# Mutating a nanobody against the iron donor protein CyaY

Target, CyaY from an unclassified Blastocatellia bacterium: MTVEVYMSHTMSEAEFVEKAEETIAELEKAYSRLAEELDLDIEVEGGVLTVTFEEGEPGKYIVSPNSSARQVWLSARVSSFKFDWSQEKGTFVIASTGEAIRDVMTRLTREQLGDPGISL

Starting nanobody: QVQLQESGGGLVQAGSSLRLACAATGSNFSIVAMGWYRQAPGKQRGMVAIILSDGASKYADSVKGRFTISRDNAKNTVYLQMNSLKPEDTATYYCHAFVLVRIGRYLDADEYWGQGTQVTVSS

Predicted complex (target, then binder):
């Protein structure tokens, strides 16, 4: 832990692409489940996930890889987030807080829909 | 590749207004968000205002009620209307864009910065 934490390393491009695609596929599946009961639209194009909310306040979440930075970027309403791969947690996280992308998106989606029972 | 061109800065007296513009040009990209950041000498670059492609916007507390960000999607251009300017607003203003760039069959997020335009507000 200590050495790897202090000597950050960059994923290979191939490893990053694999993890980013897996993450986006998991998020797509989660939102597709929500779309069975809620008026939202999900699209994956070019490796980018777009979730469009049609009810309540209109909104769009965009999840996209940034290959050169080895990060997954999220644009959600007027906020943006950049996530680094965490080997320890096996997911993409905000480097400064450790919060996982799925948890961030769950919180944002609960706020978007006004429904604290939302679970991704 | 995407380039950002700012315009509209200048020297004005306190209480005056200015309107900044930033045009994004290039090929194979779409805008996710654009915005304005500013940096005064000896200070960190800070967010002023952000606008999404759907029109949603966010402002720094220090400019709320005085500045308005808007966009023209047909021109890939954003504007910052700056009213009731104060000497504290003196800074270099930088346009920023969060974009998706198409590379073959896939898209990749990226960000771009303009060269900056000077706004100076004298008391």
């Amino acid at each position: 832990m200590t050495v790897e934490v202090y000597m950050s390393h960059t994923m290979s491009e191939a490893e990053f692409v694999e993890k980013a695609e897996e993450t986006i596929a998991e998020l797509e599946k989660a939102y597709s489940r929500l779309a069975e009961e809620l008026d939202l639209d999900i699209e994956v194009e070019g490796g980018v996930l777009t979730v469009t909310f049609e009810e309540g306040e209109p909104g769009k979440y965009i999840v996209s890889p940034n290959s050169s930075a080895r990060q997954v970027w999220l644009s959600a309403r007027v906020s943006s987030f950049k996530f680094d791969w965490s080997q320890e947690k096996g997911t993409f996280v905000i480097a400064s807080t450790g919060e996982a992308i799925r948890d961030v998106m769950t919180r944002l989606t609960r706020e978007q829909l006004g429904d604290p029972g939302i679970s991704l | 590749q995407v380039q950002l061109q700012e315009s509209g800065g200048g020297l004005v007296q306190a209480g005056s207004s200015l309107r900044l513009a930033c045009a994004a040009t290039g090929s194979n990209f779409s805008i996710v968000a654009m915005g304005w950041y500013r940096q005064a000498p000896g200070k960190q670059r800070g967010m002023v205002a952000i606008i999404l492609s759907d029109g949603a916007s966010k402002y720094a507390d220090s400019v709320k009620g005085r500045f308005t960000i808007s966009r023209d999607n047909a021109k890939n251009t954003v504007y910052l209307q700056m009213n009731s300017l104060k000497p504290e607003d003196t800074a270099t203003y930088y346009c920023h864009a969060f974009v998706l760039v198409r590379i073959g069959r896939y898209l990749d997020a990226d960000e771009y910065w303009g060269q900056g335009t000077q706004v100076t507000v004298s008391s």

Residues are numbered sequentially along each chain, without an antibody numbering scheme. All structures are predicted, and each effect comes from comparing modelled interfaces, with nothing measured.

The site is largely a face of β-strands and adjoining loops. The nanobody's CDR3 runs from target E45, G46 and V48, past target S64 to S67, to target W73, S80 and K82. CDR1 touches target I62, and CDR2 meets the target loop at R77 and V78.

Every mutation is made in the parent, the best design so far.

## V32T + Y106V

Computationally, the binder carrying V32T + Y106V binds far less favorably than the parent. In CDR1, T32 still rests on target I62, but brings a hydroxyl to a hydrophobic contact. Position 106 in CDR3 only grazes target G46 either way. Nearby, binder A109 loses its hydrogen bond to target S64, while binder D108 gains one to the target N66 backbone. These modest shifts do not explain so large a loss.

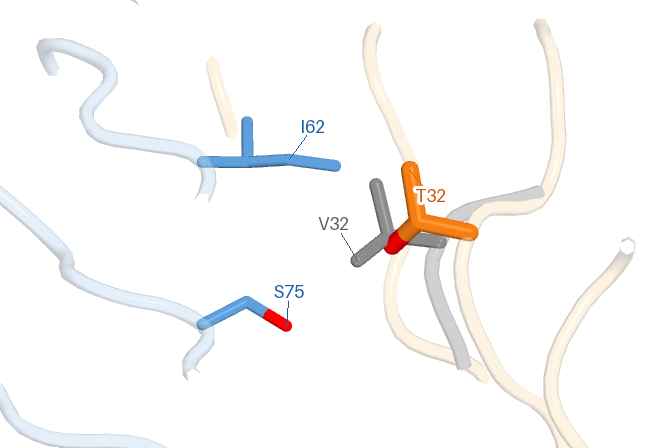
V32T beside target I62 and S75, with the old side chain gray, the new one orange and target residues blue. The close-ups each come from a single predicted structure, whose polar contacts are dashed; a bond that most other predictions lack is treated as absent in the text.

## R105Q + D110V

Upon R105Q + D110V, the complex is predicted to form less readily. Both CDR3 positions stay peripheral, 105 near target G46 and 110 near target N66 and W73. However, binder F98 leaves target S80, and binder A109 loses its bond to target S64, suggesting an indirect effect on the loop's shape.

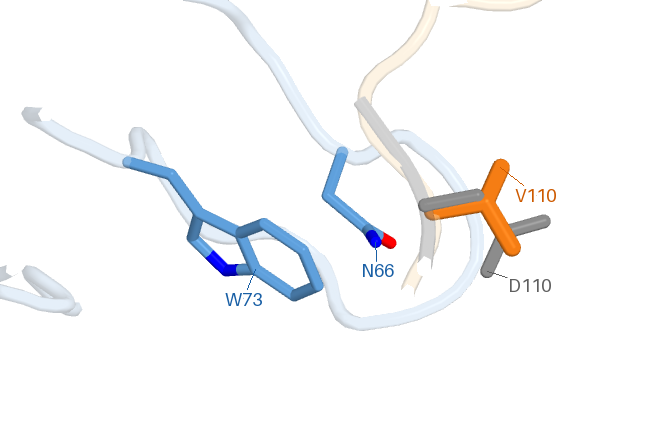
D110V with target N66 and W73.

## L52Y + R102L

The sequence containing L52Y + R102L is predicted to bind much more loosely, with no reliable pose. In the parent, L52 in CDR2 lies against target R77 and V78, and R102 in CDR3 forms a salt bridge with target E45. Leucine cannot supply that charge, and tyrosine may crowd the target loop.

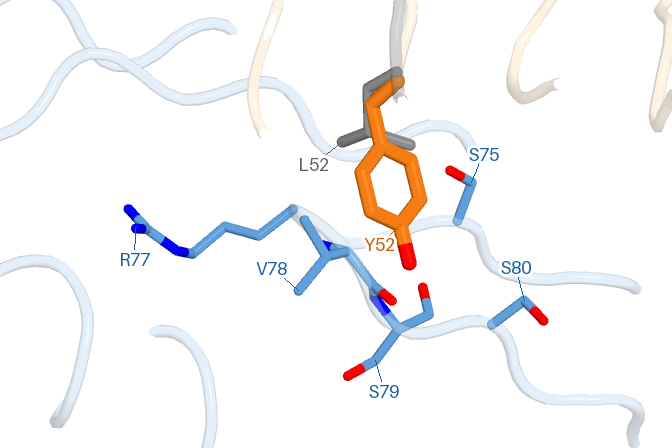
L52Y laid onto the parent's pose, with target R77, V78 and S80.

## K58L + L107Y

In the model, K58L + L107Y compares unfavorably with the parent. L58 in CDR2 touches target V78 as the lysine does. Y107 in CDR3 retains the backbone hydrogen bond to target G46 and the packing on target G46 and V48, but loses contact with target E45. Binder R102 also loses its salt bridge to that glutamate, a plausible source of the decline.

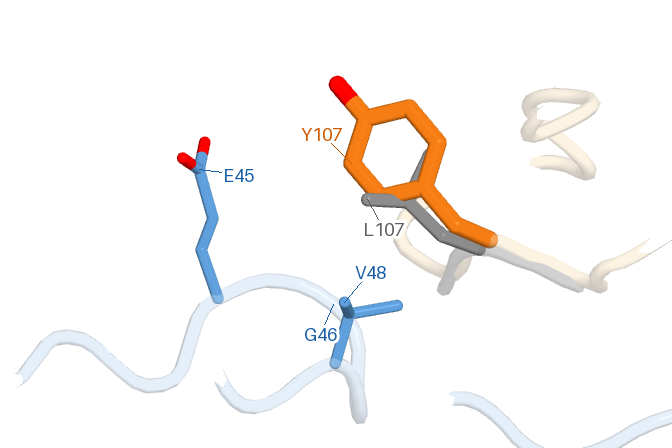
L107Y with target E45, G46 and V48.

## L100F + R102D

With L100F + R102D, the modelled complex forms far less readily, and its arrangement is uncertain. The parent's L100 rests on target V48, where a ring needs more room. Aspartate at 102 replaces attraction to target E45 with likely repulsion. Either mutation could be responsible.

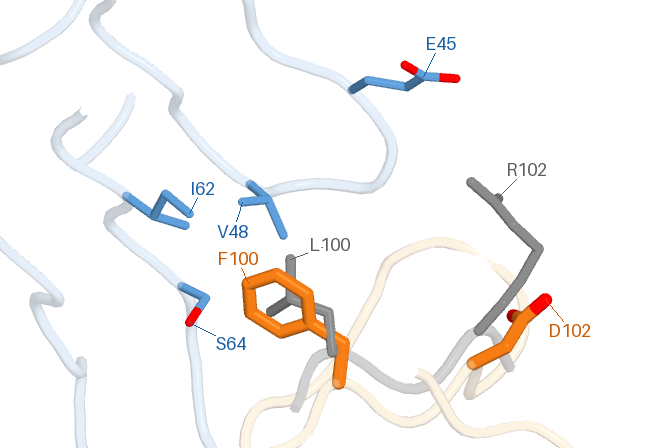
L100F + R102D with target E45, V48 and I62.

## F98N + A109N

F98N + A109N is expected to loosen binding. In CDR3, F98 covers target W73, S75 and S80, whereas N98 scarcely reaches the tryptophan. N109 keeps alanine's backbone bonds to target P65 and N66, still hydrogen-bonds to target S64, and still packs on target W73. Lost contact at 98 is the visible change, though a cost from enlarging 109 remains possible.

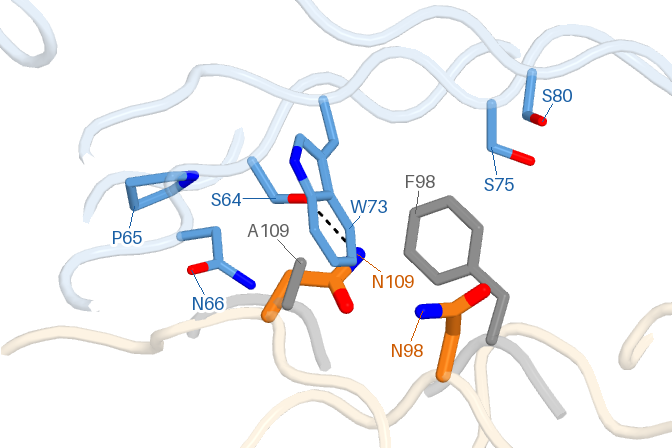
F98N + A109N with target S64, P65, N66, W73 and S80.

## S53T + D108E

The binder carrying S53T + D108E is computed to bind more favorably, and becomes the parent. Position 53 in CDR2 has no lasting target contact before or after. In CDR3, E108 preserves aspartate's hydrogen bonding to target S67, including its backbone, and now packs on that serine without target N66. The longer side chain may reach the same partner more comfortably, but its effect cannot be separated from that of T53.

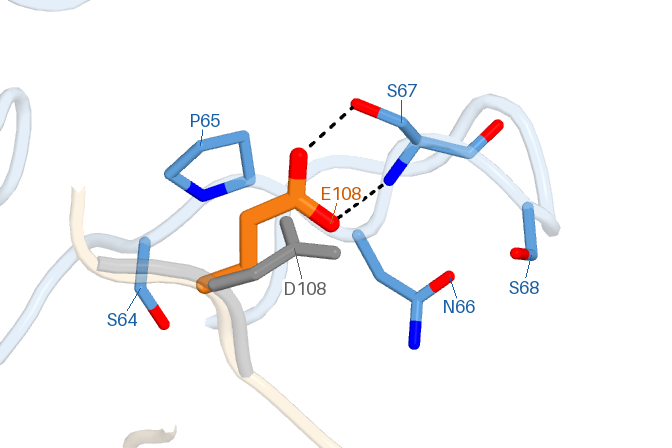
D108E with target N66, S67 and S68.

## L107F + E111R

Upon L107F + E111R, predicted complex formation drops sharply, leaving no dependable pose. The parent's L107 fits against target E45 and V48. Its E111, late in CDR3, lies on target W73 and forms a salt bridge with target K82. Arginine puts a positive charge beside that lysine, a likely penalty whatever the ring at 107 does.

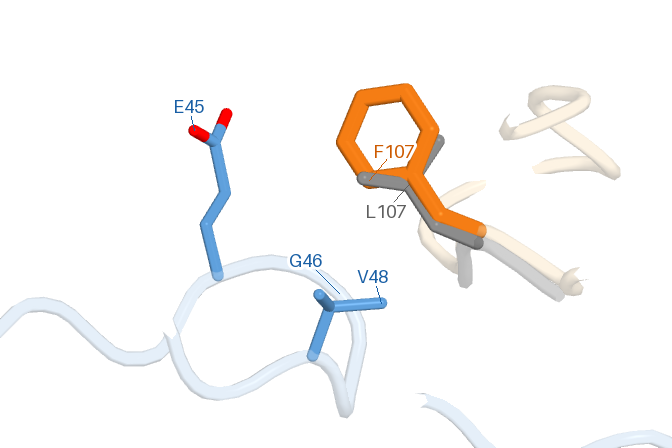
L107F with target E45, G46 and V48.

## R102K + D110L

The sequence containing R102K + D110L binds much more loosely in the prediction. K102 keeps the positive charge but holds no steady target contact, so the bridge to target E45 disappears. Binder L107 also slips off that glutamate, while L110, like the aspartate, only brushes target N66 and W73. Charge alone seems insufficient at 102: arginine's reach and broad guanidinium group may matter.

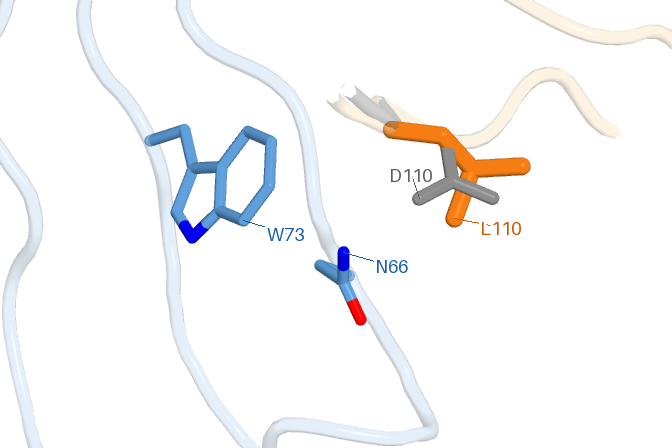
D110L with target N66 and W73.

## L100I + E111R

Computationally, L100I + E111R fares far worse than the parent, and no pose is trustworthy. L100 packs on target V48 and I62 in this parent, and isoleucine branches closer to the backbone. R111 again reverses the charge facing target K82. The same outcome with different accompanying mutations points toward E111R, and says little about I100.

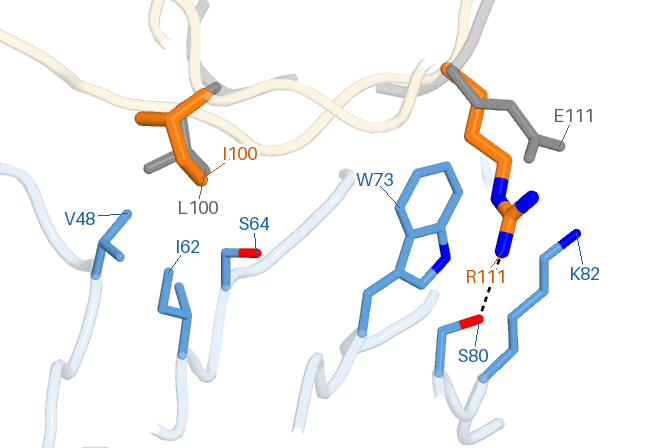
L100I + E111R with target V48, I62, W73 and K82.

## S57F + E108M

With S57F + E108M, the complex is expected to form less readily. Position 57 in CDR2 remains at the fringe of target V78 despite its new ring. M108 packs on target P65 and S67 but gives up glutamate's hydrogen bonding. Hydrophobic contact appears to be a poor substitute at this polar spot.

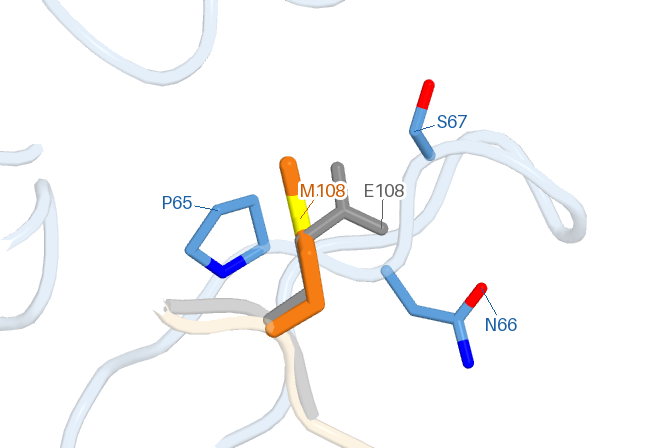
E108M with target P65, N66 and S67.

## Y106L + E111Y

Y106L + E111Y greatly loosens predicted binding. Position 106 stays marginal, skimming target G46 and G47 instead of target E21 and G46. Y111 packs on target W73 and K82 and hydrogen-bonds to target S80, but cannot form the salt bridge. The new contacts apparently do not make up for the missing charge pair.

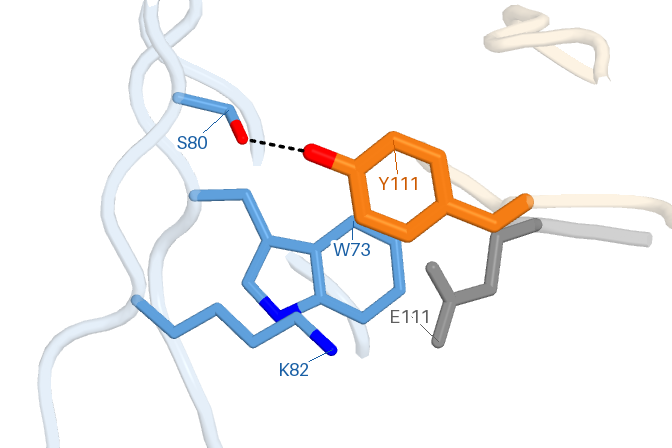
E111Y with target W73, S80 and K82.

## F98M + A109V

The binder carrying F98M + A109V compares unfavorably with the parent in the model. M98 stays on target W73, trading target S75 for S80. V109 keeps the backbone bonds and adds packing on target S64 and N66, while binder L100 loses target V48. Extra bulk at 109 may shift the loop, although M98 could also contribute.

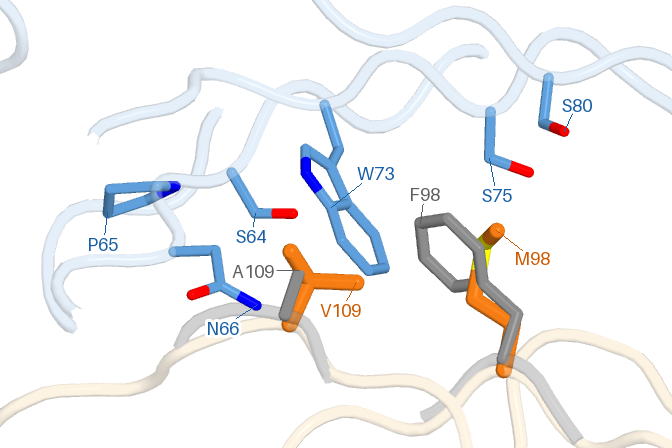
F98M + A109V with target S64, N66, W73, S75 and S80.

## A109Q + E111Q

Upon A109Q + E111Q, the complex is predicted to form far less readily, with no settled placement of the binder. Glutamine may crowd position 109, where alanine sits on target W73 and its backbone bonds to target P65 and N66. At 111, glutamine keeps glutamate's shape but removes the charge that pairs with target K82.

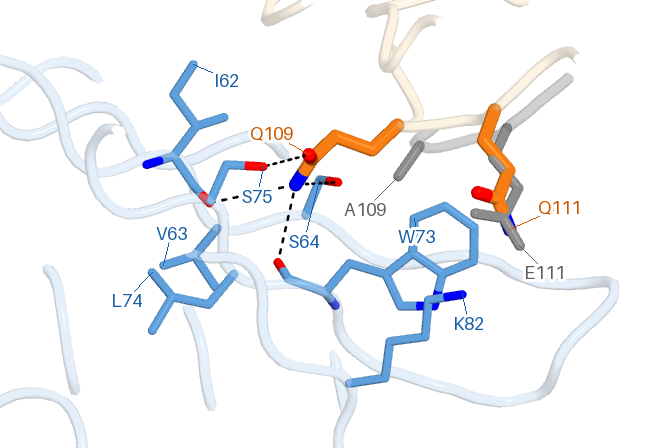
A109Q + E111Q with target S64, W73 and K82.

## F98E + D110G

The sequence containing F98E + D110G is predicted to bind more tightly, and becomes the parent. E98 keeps contact with target W73 but loses target S75, while G110 remains at the edge of target N66 and W73. No new contact explains the gain. Glycine may let CDR3 bend more easily, or the negative charge may be better placed at 98. Evidently 98 need not be aromatic in this combination.

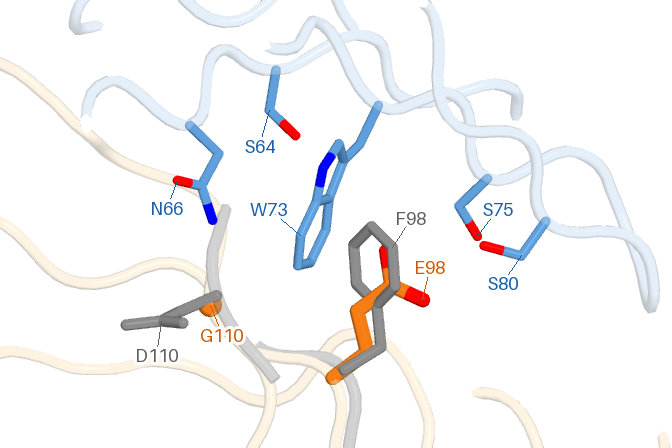
F98E + D110G with target N66, W73, S75 and S80.

## A33M + L52I

Computationally, A33M + L52I binds more favorably than the parent, and both mutations are carried forward. A33 in CDR1 has no steady target contact, whereas M33 reaches target V78 and S80. I52 preserves the packing on target R77 and V78, and binder E98 gains a hydrogen bond to target S80. Methionine plausibly fills unused space, though isoleucine may share the credit.

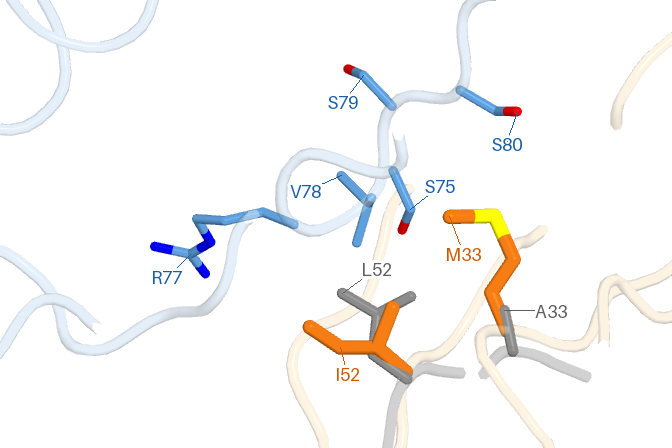
A33M + L52I with target R77, V78 and S80.

## K58F + E111L

With K58F + E111L, the modelled complex forms much less readily. F58 adds target R77 to its contact with target V78, and L111 stays on target W73 without the bridge to target K82. Binder M33 loses target V78 and S80, and binder I52 loses target V78. Binder Y106 gains a hydrogen bond to target E21, and binder E108 gains contact with target N66, but these apparently fail to compensate.

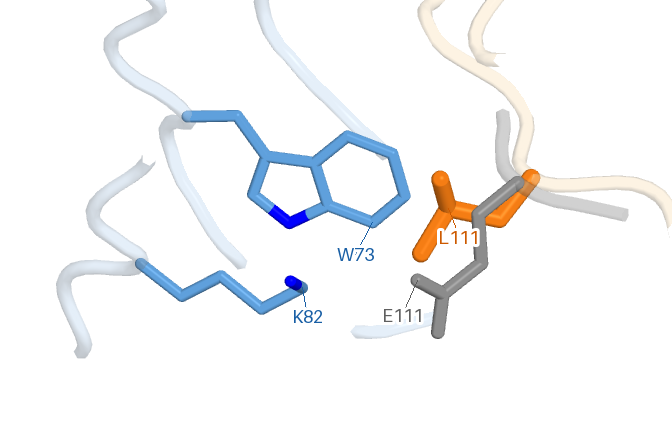
E111L with target W73 and K82.

## L107Y + E111L

The sequence containing L107Y + E111L is expected to bind far more loosely. Y107 keeps leucine's contacts with target E45, G46 and V48, while L111 again lacks the salt bridge. Binder I50, Y106 and E108 gain packing on target V78, G46 and N66, respectively, but binder M33 again leaves target V78 and S80. This repeat suggests that losing the charge at 111 also unsettles CDR1.

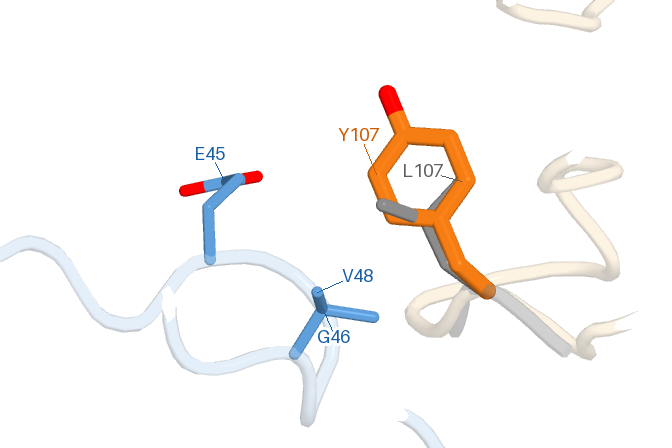
L107Y with target E45, G46 and V48.

## The best design

The best design carries A33M + L52I + S53T + F98E + D108E + D110G. It is predicted to bind far better than the starting nanobody, with a confidently modelled interface.

Its sequence: QVQLQESGGGLVQAGSSLRLACAATGSNFSIVMMGWYRQAPGKQRGMVAIIITDGASKYADSVKGRFTISRDNAKNTVYLQMNSLKPEDTATYYCHAEVLVRIGRYLEAGEYWGQGTQVTVSS

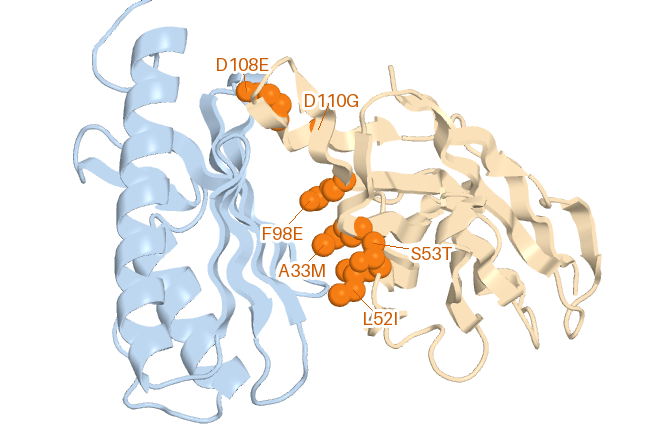
The final complex, with the target pale blue, the binder pale orange and side chains that differ from the start as orange spheres.

## What this target wants from a binder

Because the mutations come in pairs, preferences at single positions are inferences. The predictions most consistently favor arginine at binder 102, facing target E45, and glutamate at binder 111, facing target K82. Every design replacing either fares far worse, even with lysine at 102 or glutamine at 111.

Within CDR3, they favor leucines at 100 and 107 against target V48, a hydrogen-bonding glutamate at 108 for target S67, and a small alanine at 109. The backbone at 107 and 109 bonds to target G46, P65 and N66. Glutamate at 98, beside target W73 and S80, is favored together with glycine at 110.

Outside CDR3, they favor valine at 32 on target I62, and methionine at 33, isoleucine at 52 and lysine at 58 around target V78. They disfavor designs with aromatic rings at 52, 58, 100 or 107, larger residues at 109, or hydrophobic side chains at 108 or 110, and above all those that give up a salt bridge, even when new packing appears.